# Tuning a minibinder against holo-[acyl-carrier-protein] synthase

The target is bacterial holo-[acyl-carrier-protein] synthase, the enzyme that activates acyl carrier protein for fatty acid synthesis. The site is mostly helical, with some strand and loop residues, and our 64-residue minibinder meets it with two helices.

Target sequence: MEIIGIGIDLQEIAPFKKQLQNHQQRFFSRLFTAGEREYCESKKNPAQHYAARFCAKEAAVKAVSSRADALITHFEIVSDEKKPKLVISSVEKDRPSFLDEVKFMVTLSHTDQYAVAQVLAFLA

Starting binder: DDDDDDDAAILRFFVDKFLREYLALRRAAGGGGAAARYEAYRYYNYLLSLYRYLRNSRRRRKKQ

Predicted structure:
């Protein structure tokens, strides 16, 4: 196992509430996969789930930054109520090829106001 | 150019986040540390890459 890097991000939830209140559908469709949107919008408080996914993907960008110039659109959170997983996007193929070799560990937490995520990027 | 307005809104979201984070980093670093300047340079390059991505992905969708 070779550790590539670790990333952390802190993200306010309120801006996502604002985007939802303003019906900014393209903001969500450009930054989140259909699977991510379906999961988040099935929840009573979608904004916090969107903020957490944004936060995790930002942390992933930071985690790989020594080896690849990634964007949050290159990543996807596959949701399980107990164990979210960070993976390479199933949809966006236009990305640095190095990312396809990388494995991730992610952890998430939140308050009413903020989401926080930490991502470890490594080669198996 | 309705798609340009949507792309601008996305970019504004990232710019607002960056400014908040950058100002906090500068404050913690005593007003001008090398770490703050490195992060500003890194984030500027991220914004350029994001802009190019949004523009190119808009063109792909219109061709389909």
């Amino acid at each position: 196992m070779e550790i590539i890097g670790i990333g952390i991000d802190l993200q306010e939830i309120a801006p996502f509430k604002k985007q939802l209140q303003n019906h900014q559908q393209r903001f969500f469709s450009r930054l989140f996969t259909a699977g991510e949107r379906e999961y988040c919008e099935s929840k009573k408080n979608p904004a916090q789930h969107y903020a957490a996914r944004f936060c995790a993907k930002e942390a992933a960008v930071k985690a790989v930054s020594s080896r690849a110039d990634a964007l949050i659109t290159h990543f996807e959170i596959v949701s399980d109520e107990k164990k979210p997983k960070l993976v390479i996007s199933s949809v966006e193929k236009d990305r640095p090829s190095f990312l396809d070799e990388v494995k991730f560990m992610v952890t998430l937490s939140h308050t009413d106001q903020y989401a926080v995520a930490q991502v470890l990027a490594f080669l198996a | 150019d309705d798609d340009d307005d949507d792309d601008a809104a996305i970019l504004r979201f990232f710019v607002d986040k960056f400014l908040r984070e950058y100002l906090a980093l500068r404050r913690a670093a005593g007003g001008g540390g090398a770490a703050a300047r490195y992060e500003a340079y890194r984030y500027y390059n991220y914004l350029l890459s994001l802009y190019r991505y949004l523009r190119n992905s808009r063109r792909r969708r219109k061709k389909q």

Binder positions 3 to 21 lie on the first helix, and 38 to 61 on the second. Each step makes substitutions in the baseline, the best design so far. Every structure and every effect on binding is computed rather than measured.

## Step 1: Asp3Glu+Phe13Ile+Tyr46Gly+Ser57Arg

Does the design bind better with Asp3Glu+Phe13Ile+Tyr46Gly+Ser57Arg?

Prediction: No, far worse. In the baseline, Phe13 nestles against target Pro15, Phe16, Phe27 and Phe54, while Tyr46 rests on target Val61 and Leu71. Removing both rings may cost important packing, but the variant cannot be placed reliably.

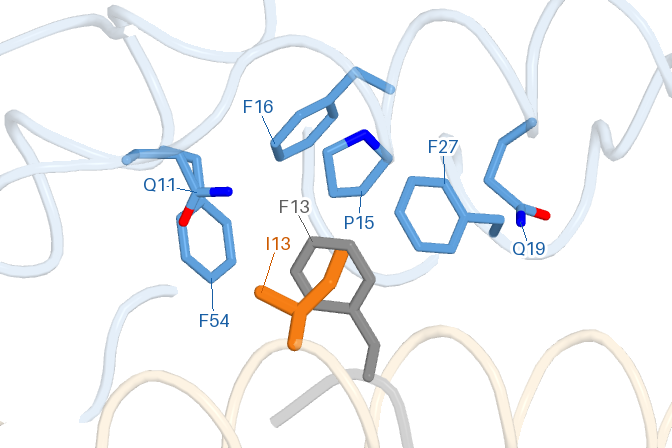
Phe13Ile, with the old side chain gray, the new one orange, and target residues including Phe16, Phe27 and Phe54 blue. These views use one predicted model apiece and draw its polar contacts as dashes; a bond that most other predictions lack is treated as absent in the text.

## Step 2: Asp3Asn+Asn45Arg+Ser49Gly

Does Asp3Asn+Asn45Arg+Ser49Gly gain or lose affinity?

Prediction: It gains affinity and becomes the baseline. Position 45, previously without a steady partner, forms a salt bridge to target loop residue Asp69. That may outweigh losing the bridge from Asp3 to target Arg26. Position 49 still only grazes target Leu71.

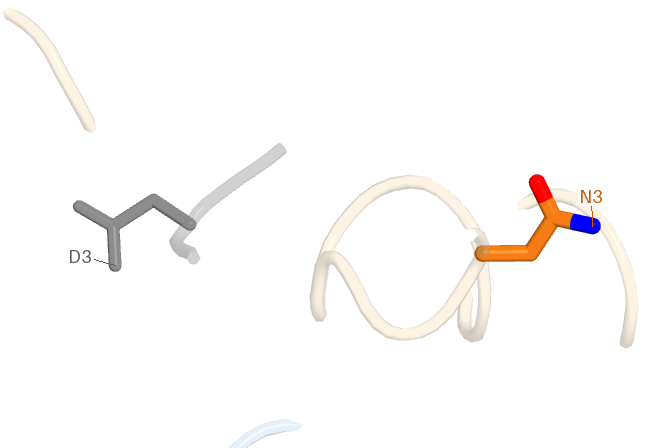
Asp3Asn, with the old binder overlaid on the new pose and no target residue close enough to draw.

## Step 3: Glu21Asp+Ser57Trp

How does Glu21Asp+Ser57Trp affect binding strength?

Prediction: It decreases sharply. Position 21, which sat near target Asp9, stays negative, and a bulky ring replaces the serine beside target Arg30. Without a dependable model of the complex, the cause is unclear.

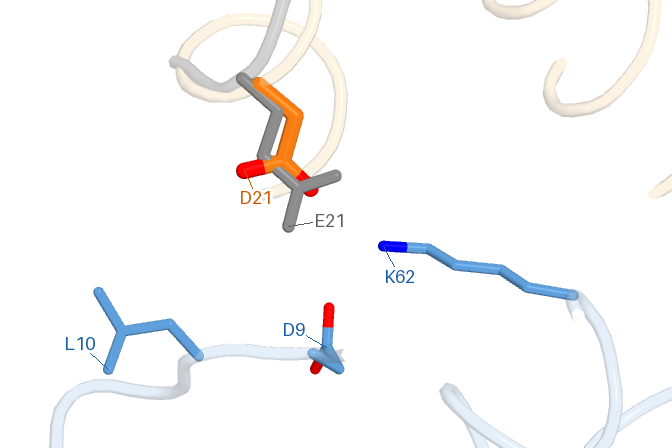
Glu21Asp beside target Asp9, Leu10 and Lys62.

## Step 4: Phe13Tyr+Lys17Arg+Leu54Ala

What's the likely effect of Phe13Tyr+Lys17Arg+Leu54Ala?

Prediction: Likely a large loss in binding. The baseline's Lys17 pairs with target Asp9 and hydrogen-bonds along that strand. Arginine might fit differently, and Tyr13 would bring a hydroxyl to a greasy patch, but the variant's placement is uncertain.

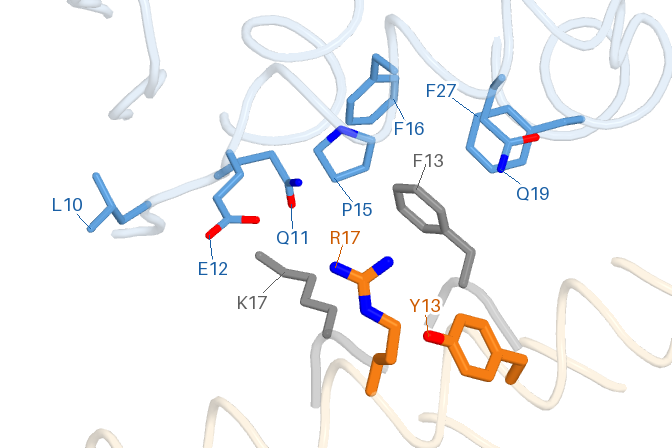
Lys17Arg and Phe13Tyr overlaid on the earlier pose, near target Gln11, Phe16 and Phe27.

## Step 5: Phe14Tyr+Lys17Arg+Arg42Gln+Tyr53Trp

Is binding better with Phe14Tyr+Lys17Arg+Arg42Gln+Tyr53Trp?

Prediction: No, worse. Tyr14 trades packing against target Leu31 and Ile72 for a hydrogen bond to Glu58. Arg17 keeps its salt bridge but approaches the target's positive Lys62. These costs may exceed whatever Trp53 earns by reaching target Arg30.

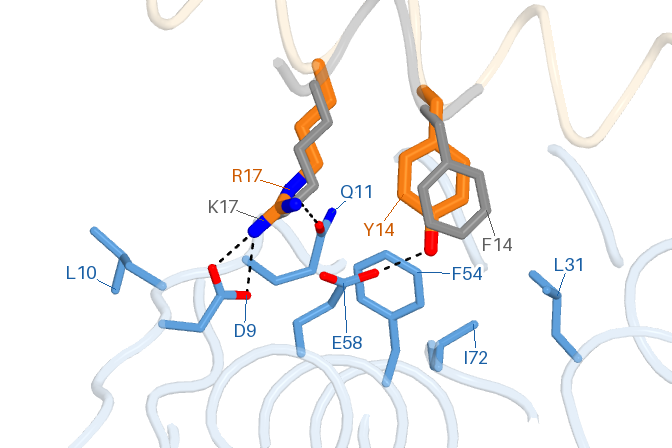
Lys17Arg and Phe14Tyr among target Asp9, Leu31, Phe54 and Glu58.

## Step 6: Phe18Tyr+Tyr46Arg

Does affinity rise or fall with Phe18Tyr+Tyr46Arg?

Prediction: Neither; it is roughly conserved, and the baseline stays. Tyr18 hydrogen-bonds to target Glu58, which phenylalanine only brushed. Arg46 still touches target Val61 but lets go of Leu71 and the Ile72 backbone. The gains and losses may cancel.

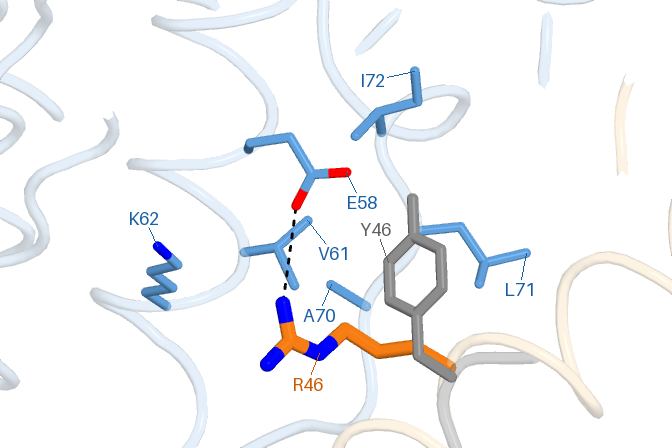
Tyr46Arg near target Val61, Leu71 and Ile72.

## Step 7: Leu50Met+Arg61Glu

What is the impact of Leu50Met+Arg61Glu on binding strength?

Prediction: It increases, and both substitutions carry forward. Arg61 sat near a like charge, target Arg26, whereas glutamate forms salt bridges with target Arg26 and Arg30. Flexible Met50 settles against target Leu31 and Leu71, where leucine made little contact. Either change could be responsible.

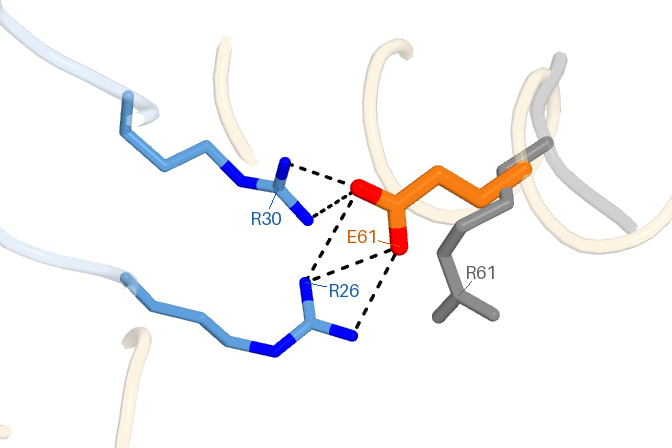
Arg61Glu beside target Arg26 and Arg30.

## Step 8: Ile10Phe+Phe13Ile

What should we expect from Ile10Phe+Phe13Ile?

Prediction: Likely a steep loss in binding. Position 10 loses target Arg30, position 13 loses target Phe16, and neighboring Phe14 slips off target Leu31. The swap preserves overall hydrophobicity, which suggests that shape matters here.

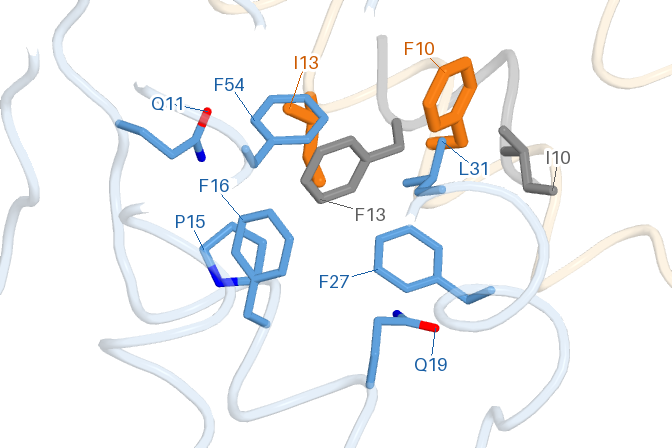
Phe13Ile and Ile10Phe among target Phe16, Phe27, Leu31 and Phe54.

## Step 9: Phe13Ile+Phe14Leu+Arg42Ile+Leu54Phe

Does Phe13Ile+Phe14Leu+Arg42Ile+Leu54Phe bind the target better?

Prediction: No, much worse. Ile13 again misses target Phe16, and Leu14 keeps target Phe54 but loses Leu31 and Ile72. The smaller side chains probably underfill this hydrophobic patch.

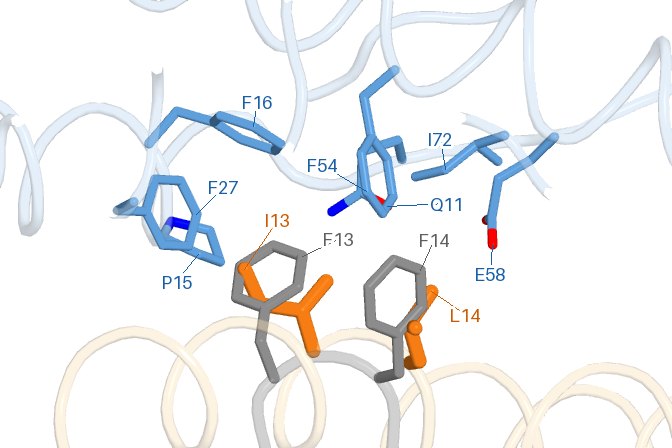
Phe13Ile and Phe14Leu near target Phe16, Phe54 and Ile72.

## Step 10: Phe13Tyr+Tyr38Ser+Met50Leu+Arg60Met

Does Phe13Tyr+Tyr38Ser+Met50Leu+Arg60Met gain or lose affinity?

Prediction: It loses a great deal. No trustworthy arrangement emerges, so we have only suspects: the hydroxyl at position 13, the removal of Met50 from target Leu31, and the loss of the charge pairing Arg60 with target Glu92.

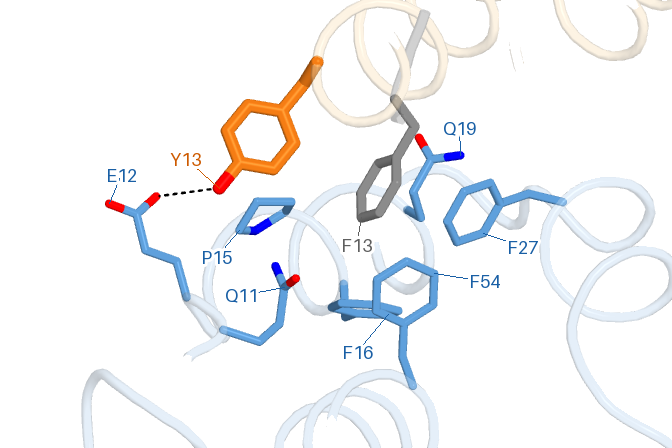
Phe13Tyr among target Pro15, Phe16, Phe27 and Phe54.

## Step 11: Ile10Lys+Arg42Lys+Tyr53Phe+Leu54Pro

How does binding strength respond to Ile10Lys+Arg42Lys+Tyr53Phe+Leu54Pro?

Prediction: It drops steeply. The variant has no convincing docked position. Lysine would put a charge where Ile10 meets target Phe27, Arg30 and Leu31, proline may distort the second helix, and Phe53 lacks the hydroxyl for bonding to the target's Arg30 backbone.

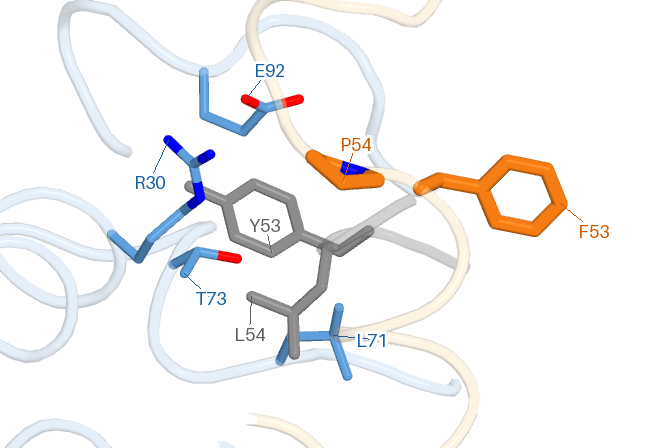
Tyr53Phe and Leu54Pro overlaid on the earlier pose, near target Arg30, Thr73 and Glu92.

## Step 12: Asp6Glu+Ser57Leu

What's the likely effect of Asp6Glu+Ser57Leu?

Prediction: Likely a gain in binding, making this the baseline. Glu6 keeps the salt bridge to target Arg26, and Leu57 lies against target Arg30, as serine did. Larger side chains may fit these arginines more snugly, though the contacts alone don't explain the gain.

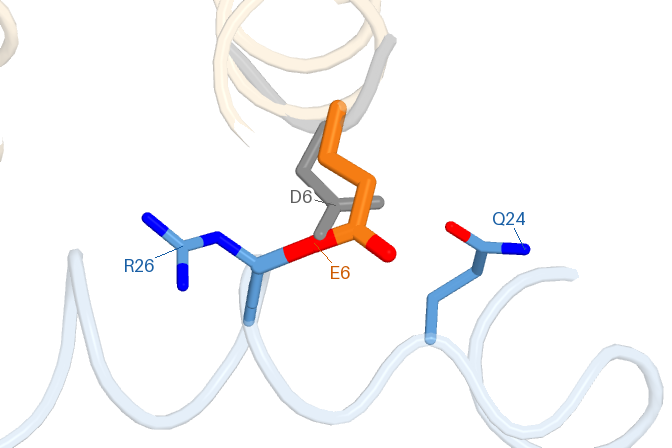
Asp6Glu beside target Gln24 and Arg26.

## Step 13: Glu6Leu+Arg20Met+Leu57Ser+Glu61Gln

Does the design bind better with Glu6Leu+Arg20Met+Leu57Ser+Glu61Gln?

Prediction: No, far worse. Leu6 adds packing against target Phe27 and Arg30, but positions 6 and 61 both give up their salt bridges, and Ser57 scarcely reaches target Arg30. Losing negative charge around the target's arginines is a plausible cause.

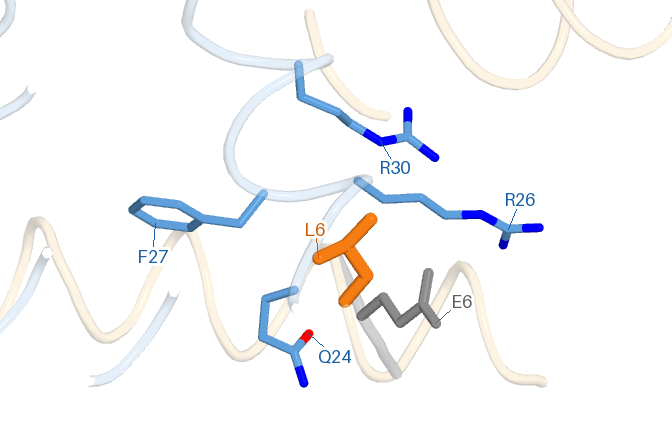
Glu6Leu near target Arg26, Phe27 and Arg30.

## Step 14: Phe18Lys+Tyr53Met

Is affinity gained or lost with Phe18Lys+Tyr53Met?

Prediction: Lost, by a wide margin. Lys18 gains a salt bridge to target Glu58, but Met53 retains only target Thr73, losing Glu92 and the hydrogen bond to the Arg30 backbone. Binder Ile10 and Met50 also leave target Leu31, suggesting a broader loosening.

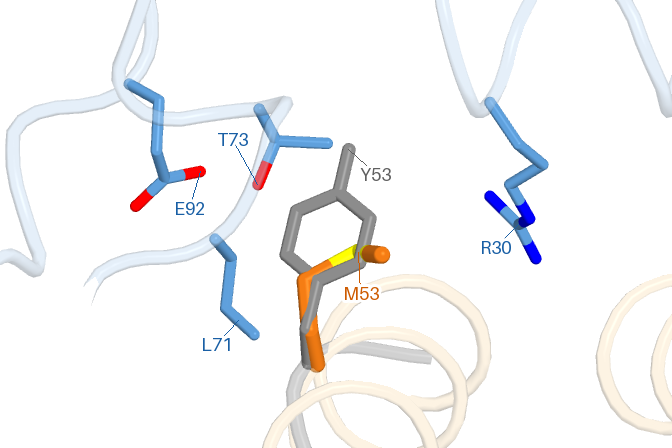
Tyr53Met among target Arg30, Leu71, Thr73 and Glu92.

## Step 15: Phe13Pro+Met50Gln+Leu54Ile

What does Phe13Pro+Met50Gln+Leu54Ile do to binding strength?

Prediction: It decreases greatly. Proline removes the ring at position 13 and may kink the first helix, while polar glutamine replaces a methionine lying against target Leu31 and Leu71. The modelled complex is too uncertain to confirm either explanation.

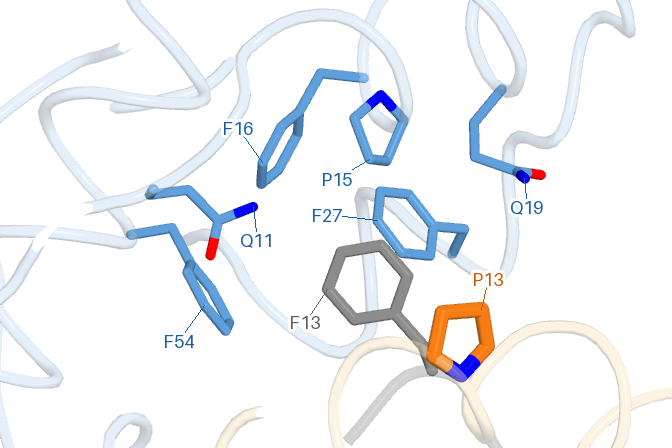
Phe13Pro near target Pro15, Phe16, Phe27 and Phe54.

## Step 16: Asp2Pro+Phe18Tyr+Tyr46Arg+Asn56Arg

What is Asp2Pro+Phe18Tyr+Tyr46Arg+Asn56Arg likely to do?

Prediction: Likely strengthen binding, so all four enter the baseline. Arg56 forms salt bridges with target loop residues Glu92 and Asp94, where asparagine only skimmed the latter, although binder Arg60 loses its own bridge. Tyr18 and Arg46 behave as in step 6, where together they were neutral. That points toward Arg56, but the baseline has changed since, and Pro2 could contribute without steady target contact.

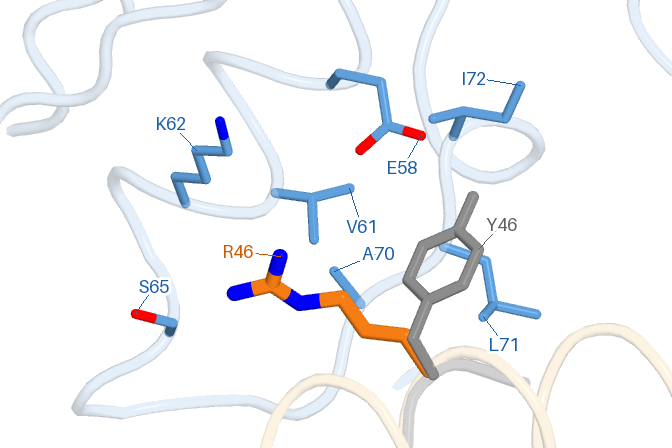
Tyr46Arg near target Glu58, Val61, Ser65 and Leu71.

## Step 17: Glu6Lys+Asp7Ser+Gly49Ser+Leu57Ser

Is binding better with Glu6Lys+Asp7Ser+Gly49Ser+Leu57Ser?

Prediction: No, much worse. Asp7 bridged target Arg26 and Arg30, whereas serine only hydrogen-bonds to the latter. Lys6 places positive charge against target Arg26, and Ser57 gives up leucine's packing. A poorer charge match again seems likely.

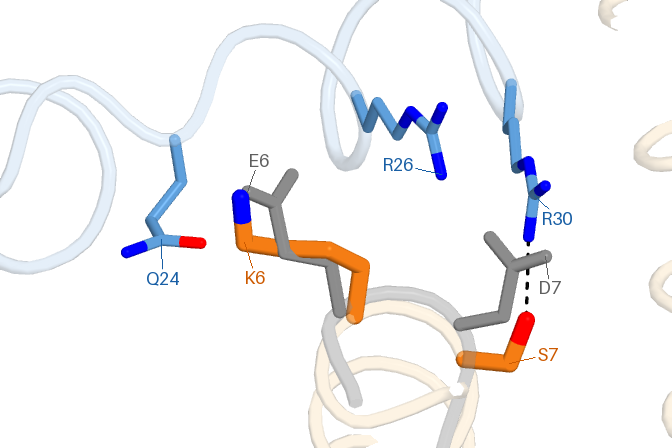
Glu6Lys and Asp7Ser beside target Gln24, Arg26 and Arg30.

## The resulting design

The best design comes from step 16 and also carries the substitutions from steps 2, 7 and 12. It is predicted to bind far better than the starting binder.

Final binder: DPNDDEDAAILRFFVDKYLREYLALRRAAGGGGAAARYEAYRYYRRLLGMYRYLRRLRRREKKQ

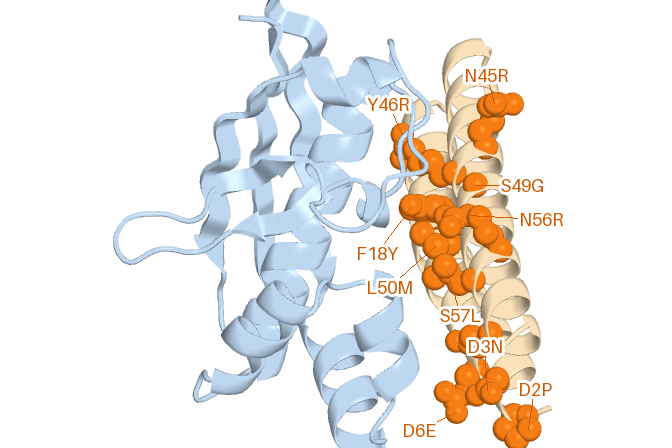
The final complex, with the target pale blue, the binder pale orange, and side chains that differ from the start as orange spheres.

## What this target wants

The predictions favor a hydrophobic center of binder Ile10, Phe13 and Phe14, supported by Met50, covering target Phe16, Phe27, Leu31 and Phe54. Every variant altering position 10, 13 or 14 fares worse, although none of those substitutions is tested alone.

Around that center, they favor complementary charge. Acidic residues at binder positions 6, 7 and 61 face target Arg26 and Arg30, with binder Leu57 packed alongside. Arginines at binder positions 45 and 56 reach the target's acidic loops. Binder Lys17 pairs with target Asp9, and binder Tyr53 hydrogen-bonds to the target's Arg30 backbone. Binder positions 18 and 46 have more latitude, accepting tyrosine and arginine together.

The same estimates argue against shrinking, swapping or adding polarity to the central side chains, removing acids near the target's arginines, and placing proline in the middle of an interface helix.